Residue swaps in a nanobody against a DUF4279 protein

The target is a DUF4279 domain-containing protein from the bacterium Aminobacter, and the sequence used here may be only one domain of it. DUF stands for "domain of unknown function". The binder is a nanobody, a single antibody domain that meets its target mainly through three loops, CDR1 to CDR3. Everything below, structures and outcomes alike, was computed, not measured, so whether any of these designs really binds is unknown.

Target sequence: MRGISDTYVGHIHSRVSLTVRGDFDPKEITSLLGCEPKVAWKKGENVRISEKLTPTKSKTGHWHISVEAAEDIEHAIVALFDKLLPDVDWLALADRCTVQVSCGLWLSGYNQGFNLGKETLKLLSQRRISIDFDIYHDELLA

Starting nanobody: EVQLVESGGGLVQAGGSLRLSCVASGITISRLPMAWYRQPPGNERDWVATINRGRTNYADSVKGRFTVSRDNAKNTLYLQMNSLEPEDTATYYCWDFFRRIWGQGTLVTVSS

Backbone model:
């Protein structure tokens, strides 16, 4: 089976997000990470969807940022962490909260893939951060 | 055992100042993210300020009036409160985010 680099070229859109979940005041996460969230709420507050409050009460506190990128998921991951303070105690945070990186990928071709190099994997593993993928095929981009 | 003990609360006239202290034992707080919270009578606990490795952040309601600091030699966190208003009346708590430890609180009453 062929890789994506030589035979099948298509447009990839990506969104890379960092989400912190737990029982906290989101202002504390902002202080720890040095970055204002795109979305945040306390446990028990009404959840926001598309900037509107919903009647749903959250079961956990939430702090979220994202980076949109047209192509290179690895550059998007690096850009995400570049928004944050360089001296974050990630291990202590991971013991206190759930910390996750999520990637939305929009592929334009049938046989496309991507690469996570060893430096990207090291960045995530050293911080005890898992990575999750939601992969979509967008017919309009094919 | 880890303990946080607040002190320095009391009755003060509006426009006055107080300095609160939080003495930590059982841990060294010099590199820990520490916070002050307050609970006005009959209300929920509200975030006031955070100090993390010399970086400070403040709630909008206290910005410019309150200053958080620490003395590493004394293992003590401070909250300097200036230009106090009746709305600042609350029990003030010291908070260790990572260990989820509160102090016992110290009451501040601001009279008009």
């Amino acid at each position: 089976m062929r890789g994506i680099s030589d035979t099948y070229v298509g447009h990839i859109h990506s969104r890379v997000s960092l989400t912190v979940r737990g029982d906290f005041d989101p202002k504390e996460i902002t202080s720890l990470l040095g970055c204002e969230p795109k979305v945040a709420w306390k446990k028990g507050e009404n959840v926001r969807i598309s900037e509107k409050l919903t009647p749903t009460k959250s079961k956990t506190g939430h702090w979220h940022i994202s980076v949109e990128a047209a192509e290179d998921i690895e550059h998007a991951i690096v850009a995400l962490f570049d928004k944050l303070l360089p001296d974050v105690d990630w291990l202590a945070l991971a013991d206190r909260c759930t910390v996750q990186v999520s990637c939305g990928l929009w592929l334009s071709g049938y046989n496309q893939g991507f690469n996570l190099g060893k430096e990207t994997l090291k960045l995530l593993s050293q911080r005890r951060i898992s990575i999750d993928f939601d992969i979509y095929h967008d017919e309009l981009l094919a | 055992e880890v303990q946080l003990v607040e002190s320095g609360g009391g009755l003060v006239q509006a426009g006055g100042s107080l300095r609160l202290s939080c003495v930590a034992s059982g841990i060294t707080i010099s590199r820990l993210p520490m916070a002050w919270y307050r609970q006005p009578p009959g209300n929920e606990r509200d975030w006031v300020a955070t100090i993390n490795r010399g970086r400070t952040n403040y709630a909008d309601s206290v910005k410019g009036r309150f200053t958080v600091s620490r003395d590493n030699a004394k293992n003590t966190l401070y909250l300097q409160m200036n230009s106090l208003e009746p709305e600042d009346t609350a029990t003030y708590y010291c908070w260790d985010f990572f260990r989820r430890i509160w102090g016992q609180g110290t009451l501040v009453t601001v009279s008009s």

Residues are counted straight along each chain, not by an antibody numbering scheme. The site on the target is built from a helical stretch, K27 to L32, a second helical patch with A92, L93 and R96, and nearby loops that include F24, D25, L85 and D87. It mixes greasy residues with charged ones of both signs. At the start, the binder's F97 and F98, in CDR3, lay over the greasy part, while R55, in CDR2, reached D87.

Step 1 was P33Y, in CDR1. The old proline only rested against the target's L32. Taken alone, the P33Y variant may well bind the target far more tightly than the parent, by prediction, so it became the new parent. The tyrosine still touched L32, but it also lay against E28 and hydrogen-bonded to both that residue's side chain and its backbone. A likely reason is that tyrosine brings a broad aromatic ring and a polar hydroxyl, where proline's side chain can offer no hydrogen bond.

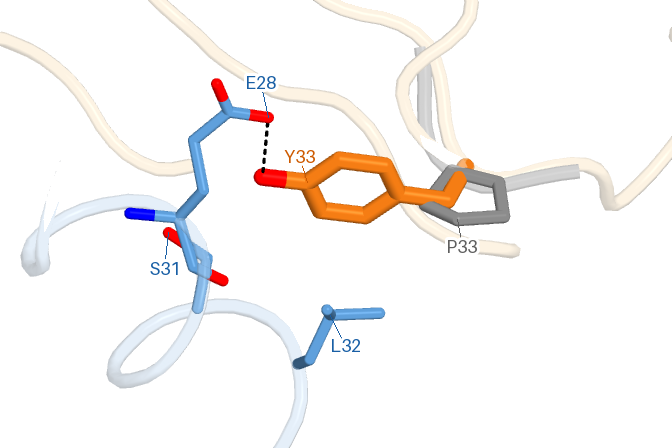
P33Y in close-up, with the old side chain in gray, the new one in orange and the target's E28, S31 and L32 in blue. Each close-up shows one of several predicted models, with close polar atoms joined by dashes; some don't hold up in repeat predictions, and the text doesn't count them.

Step 2 was A35S, also in CDR1. The alanine sat near the target's E28 with hardly any contact. Carrying A35S, the binder was, in relation to the parent, improved in predicted binding, and the swap was kept. The new serine formed a hydrogen bond to E28. The added hydroxyl probably explains the gain, since alanine has nothing polar to offer an acidic neighbor.

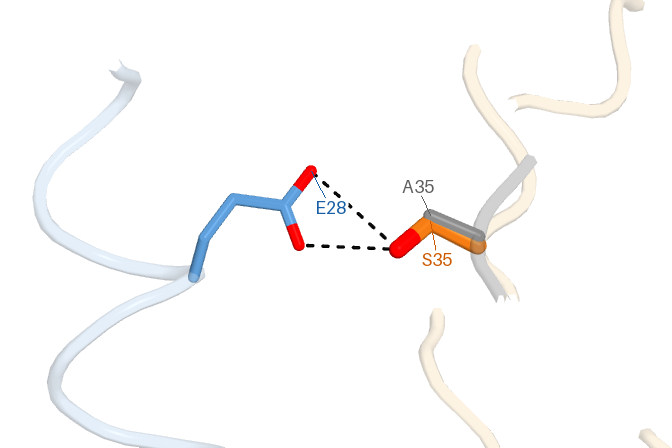
A35S in close-up, with the target's E28.

Step 3 was N57L, in CDR2. The asparagine lay against the target's S31. Incorporating N57L was predicted to reduce affinity, so the parent stayed as it was. Yet the leucine touched both T30 and S31, and the binder's N52 picked up a hydrogen bond to the backbone of S31. The contacts, if anything, grew, so they don't explain the loss.

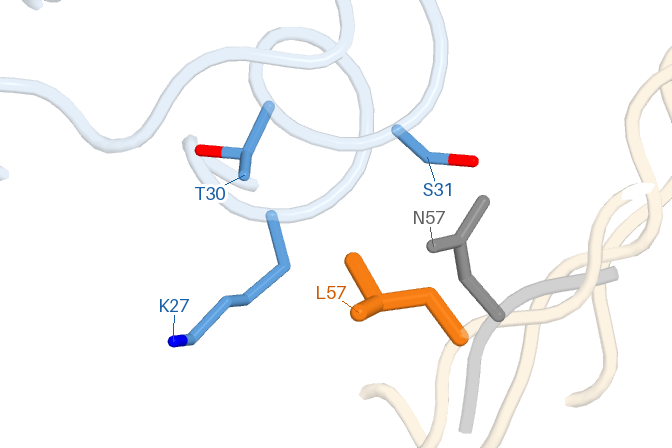
N57L in close-up, with the target's K27, T30 and S31.

Step 4 was R55A, in CDR2. The arginine lay along the target's L85 and formed a salt bridge with D87. With R55A, the binder held the target less firmly in the prediction, and the swap was dropped. Alanine made no lasting contact with the target, and a new hydrogen bond from the binder's N57 to S31 did not make up for it. The small, uncharged side chain was probably too short to replace what the arginine did.

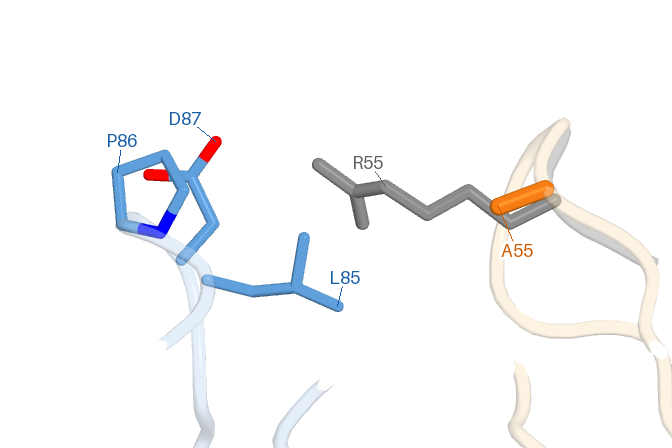
R55A in close-up, with the target's L85, P86 and D87.

Step 5 was T50N, in CDR2, where the threonine rested against the target's S31. Taken alone, the T50N variant may well bind the target about as tightly as the parent, according to the prediction, and the parent was left unchanged. The asparagine hydrogen-bonded to S31, as did the binder's N57. Both the old and new residues are small and polar, which may be why little changed.

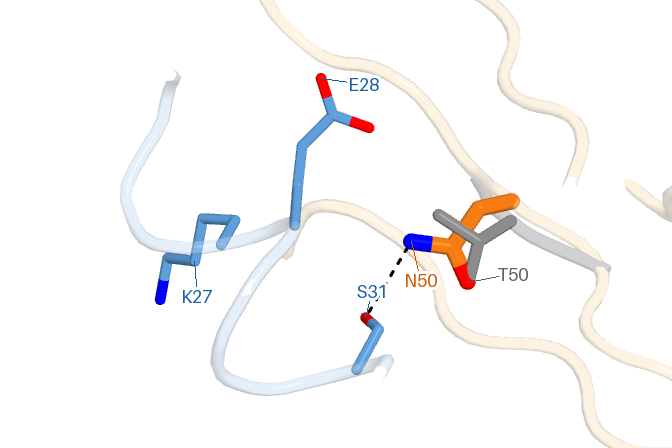
T50N in close-up, with the target's K27, E28 and S31.

Step 6 was T28S, in CDR1. This threonine had no steady contact with the target. Carrying T28S, the binder was, in relation to the parent, about unchanged in predicted binding, and the parent stayed. The serine made no steady contact either. Trading one small hydroxyl residue for another away from the interface would be expected to matter little.

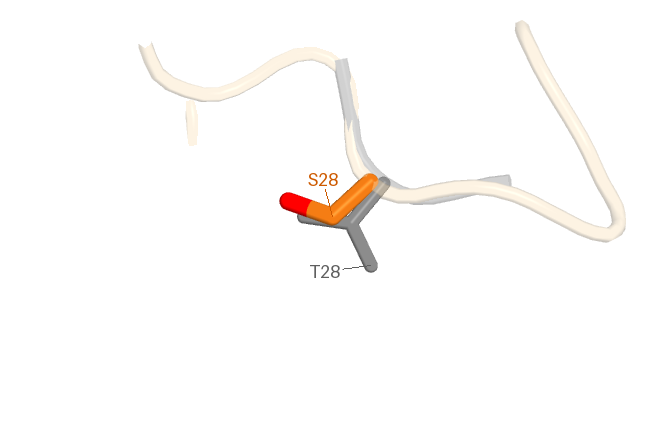
T28S in close-up, with no target residue near enough to be drawn.

Step 7 was S35P + N57D + F97Y + F98V. In the parent, S35 hydrogen-bonded to the target's E28 and N57 touched S31. F97 lay against F24, E28, L32 and R96 while its backbone hydrogen-bonded to R96, and F98 covered L32, A92 and R96. Incorporating all four was predicted to reduce affinity sharply, and none was kept. The prediction gave no trustworthy placement for this variant, so there are no new contacts to read. S35P removes a hydroxyl and F98V an aromatic ring, and either may have contributed, but the set can't say which swap did the damage.

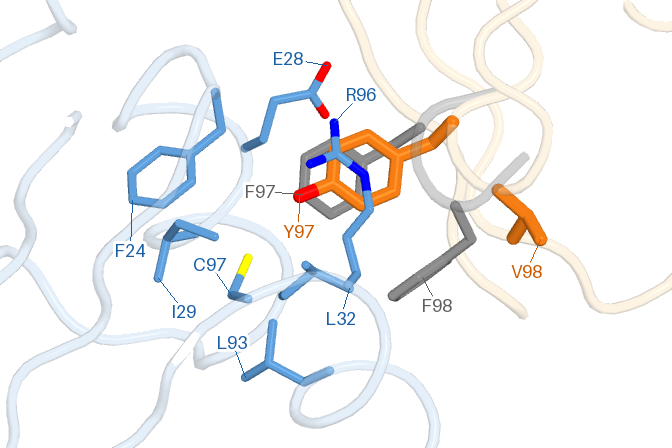
F97Y and F98V in close-up, laid onto the earlier design's pose, with target residues including F24, L32, L93 and R96.

Step 8 was F97R, in the middle of CDR3. As before, the phenylalanine touched the target's F24, E28, L32 and R96, with its backbone bonded to R96. With F97R, the binder held the target far less firmly in the prediction, and the parent stood. Again no reliable pose came out. Here a single swap carries the whole loss: a greasy ring gave way to a positive charge, close to the target's own positive R96, which probably suits the spot badly.

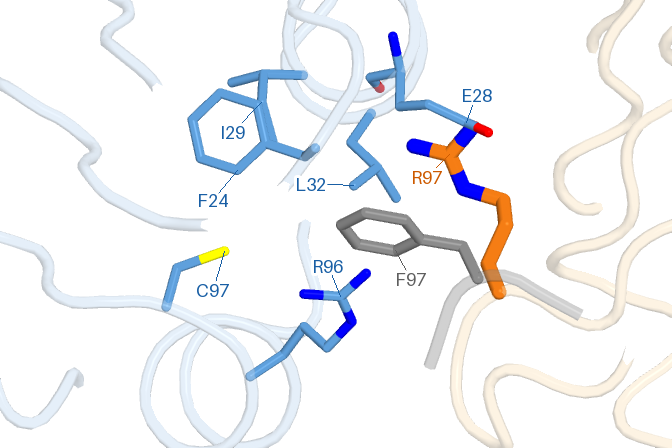
F97R in close-up, laid onto the earlier design's pose, with target residues including F24, E28, L32 and R96.

Step 9 was Y33H + S35N + R55E + F97Y. Y33 and S35 both bonded to the target's E28, with Y33 also lying against S31 and L32. R55 worked on L85 and D87, and F97 held its usual place around F24 and R96. Taken together, these swaps may well make the binder bind the target far less tightly than the parent, by prediction, and all four were dropped. The pose was too uncertain to give contacts. R55E would set a negative charge near the negative D87, a plausible part of the trouble, though nothing here isolates it.

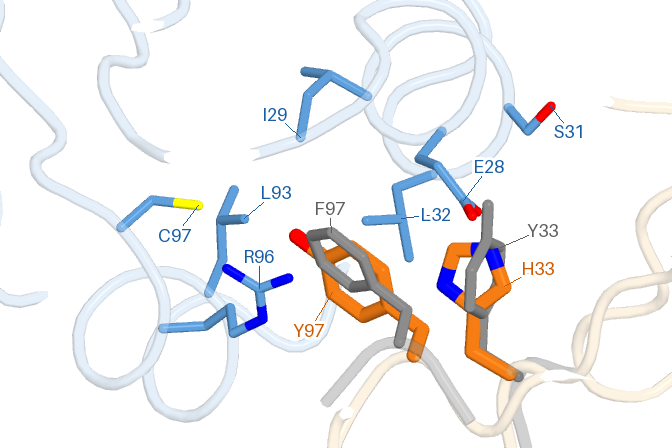
Y33H and F97Y in close-up, laid onto the earlier design's pose, with target residues including E28, S31, L32 and R96.

Step 10 was R53K + R55F + N57D + R100D. R53 and R55 both formed salt bridges with the target's D87, and R53 also hydrogen-bonded to its backbone. N57 touched S31. R100, in CDR3, lay against R96 and hydrogen-bonded to its backbone, despite the two like charges. Carrying these four, the binder was, in relation to the parent, badly impaired in predicted binding, and the parent was kept. No dependable pose emerged. R55F gives up a positive charge beside D87, which may have hurt. R100D, judged by charge alone, should have suited R96, so simple charge matching does not account for the result.

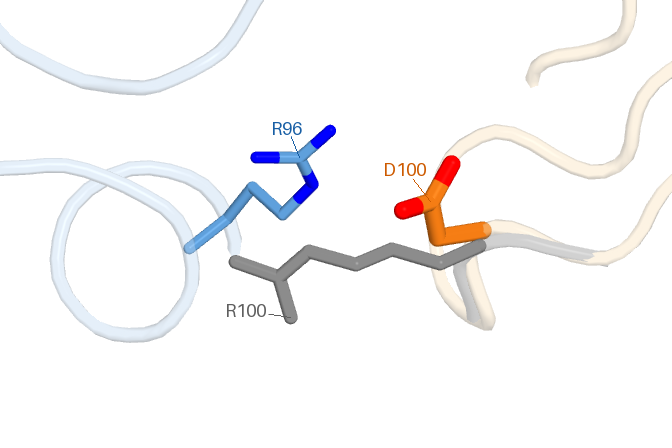
R100D in close-up, laid onto the earlier design's pose, with the target's R96.

Step 11 was R55K, a swap that keeps the positive charge. The arginine touched the target's L85 and paired with D87. Incorporating R55K was predicted to reduce affinity, and the arginine stayed. The lysine kept the salt bridge with D87 but lost the contact with L85. This suggests that charge alone is not enough here, and that arginine's bulk against L85 matters too.

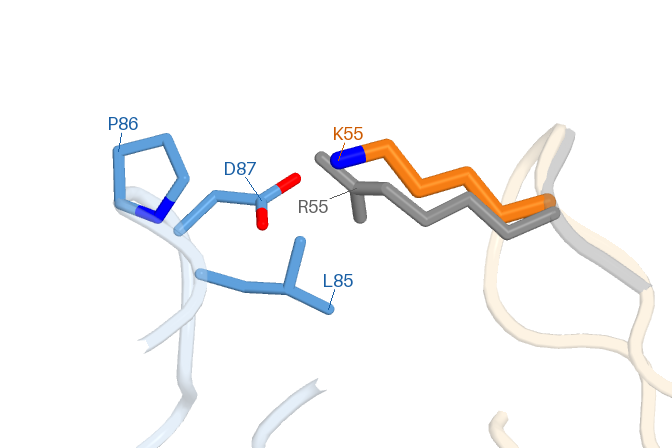
R55K in close-up, with the target's L85, P86 and D87.

Step 12 was M34I + T50N + N57L + R100K. M34, in CDR1, had no steady contact with the target. T50 and N57 both rested against S31, and R100 lay against R96 and hydrogen-bonded to its backbone. With these four, the binder held the target more firmly in the prediction, and all of them were carried into the new parent. N50 hydrogen-bonded to S31, and L57 spread over K27, T30 and S31. K100 still lay against R96, but without the hydrogen bond. Y33 now bonded to S31 and to the backbone of L32, and N52 to the backbone of S31. There were losses too: the side-chain bonds from Y33 and W95 to E28, and the salt bridge from R55 to D87. Fuller contact around S31 may be behind the gain, but T50N alone had changed little and N57L alone had looked worse, so the credit belongs to the set.

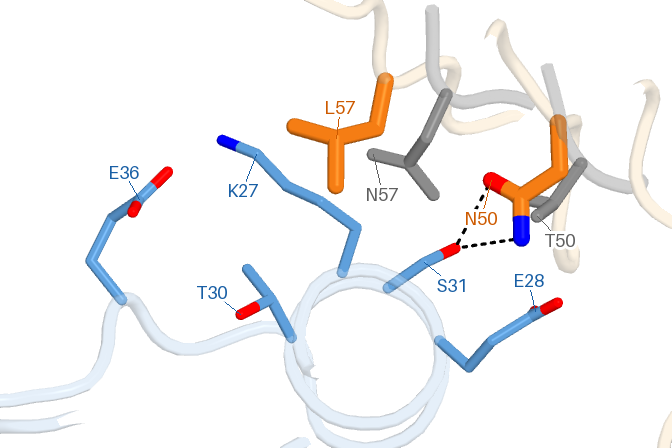
T50N and N57L in close-up, with target residues including K27, E28, T30 and S31.

Step 13 was Y33H + S35G + F97Y + F98V. Y33 now held the target's E28, S31 and L32, and S35 bonded to E28. F97 lay against F24, E28 and R96, and F98 against L32, A92 and R96. Taken together, these swaps may well make the binder bind the target far less tightly than the parent, again by prediction, and none was kept. No pose could be trusted. S35G strips away the side chain that reached E28, and F98V loses a ring, so a loss is unsurprising, but its source can't be singled out.

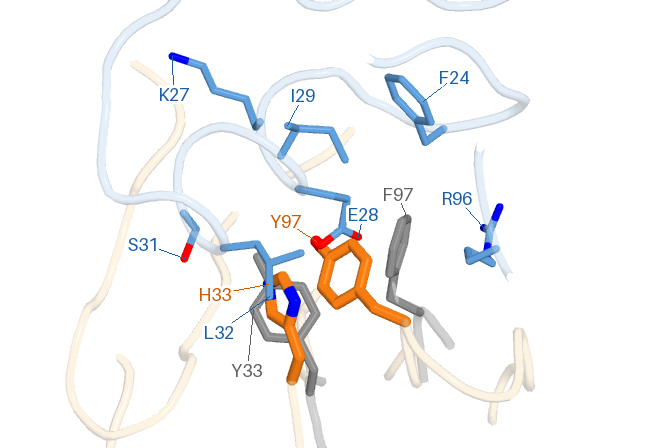
Y33H and F97Y in close-up, laid onto the earlier design's pose, with target residues including F24, E28, S31, L32 and R96.

Step 14 was Y33T + I34M + S35A + K100D. Y33 and S35 had the same contacts as in the step before, I34 had none that lasted, and K100 lay against the target's R96. Carrying these four, the binder was, in relation to the parent, severely impaired in predicted binding, and the parent remained. The pose was once more unreliable. Y33T removes an aromatic ring and S35A the hydroxyl that bonded to E28, so both probably cost something, though their shares are unknown.

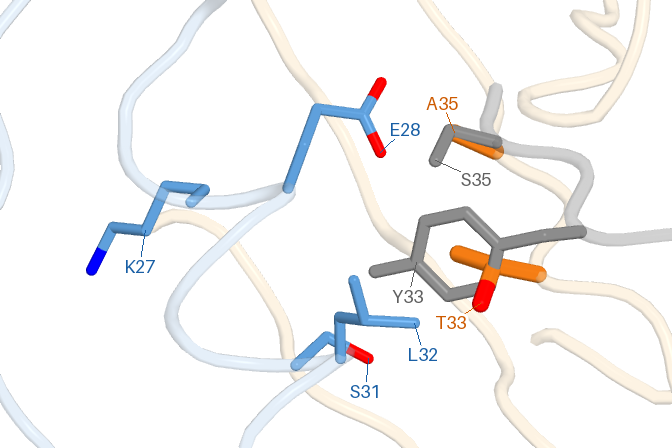
Y33T and S35A in close-up, laid onto the earlier design's pose, with the target's K27, E28, S31 and L32.

Step 15 was F98I, in CDR3. The phenylalanine covered the target's L32, A92 and R96. Incorporating F98I was predicted to reduce affinity, and the phenylalanine stayed. Isoleucine touched only A92. W95 regained a bond to E28 and F97 reached I29 and L32, but this did not compensate. Isoleucine is greasy too, so the missing piece is probably the size and flatness of the aromatic ring.

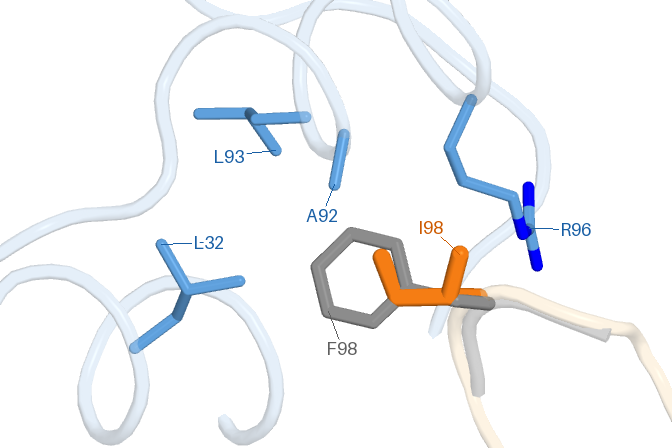
F98I in close-up, with the target's L32, A92, L93 and R96.

The best design overall was therefore the one from step 12, carrying P33Y + M34I + A35S + T50N + N57L + R100K. It was predicted to bind far better than the starting nanobody.

Final nanobody: EVQLVESGGGLVQAGGSLRLSCVASGITISRLYISWYRQPPGNERDWVANINRGRTLYADSVKGRFTVSRDNAKNTLYLQMNSLEPEDTATYYCWDFFRKIWGQGTLVTVSS

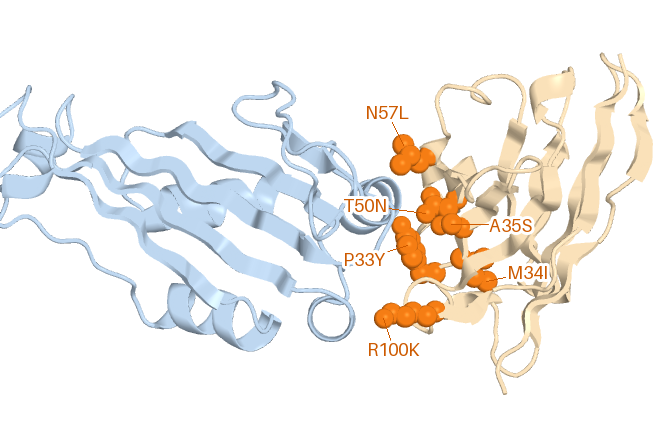
The whole final complex, with the target in pale blue, the binder in pale orange and the side chains that differ from the start as orange spheres.

What does this target want from a binder? The predictions favor a large aromatic residue with a hydroxyl at position 33, where tyrosine serves E28, S31 and L32, and a small hydroxyl residue at 35, where serine reaches E28. At 97 they favor phenylalanine: arginine alone was very costly, while tyrosine appeared only in sets that failed. At 98 phenylalanine also looks best, since isoleucine gave up contact with L32 and R96. Position 55 favors arginine, whose contact with L85 seems to count as well as its charge. That contact survives in the final design, although the salt bridge to D87 does not.

Around S31, position 50 accepts either threonine or asparagine. Leucine at 57 is favored only in the company of the other step 12 swaps. At 100, lysine came in with that same set, and aspartate appeared only in failed ones, so the preference there is uncertain. The predictions advise against putting a charge at 97, shrinking the ring at 98 or trimming the arginine at 55. They also suggest caution about changing several of these contact positions at once.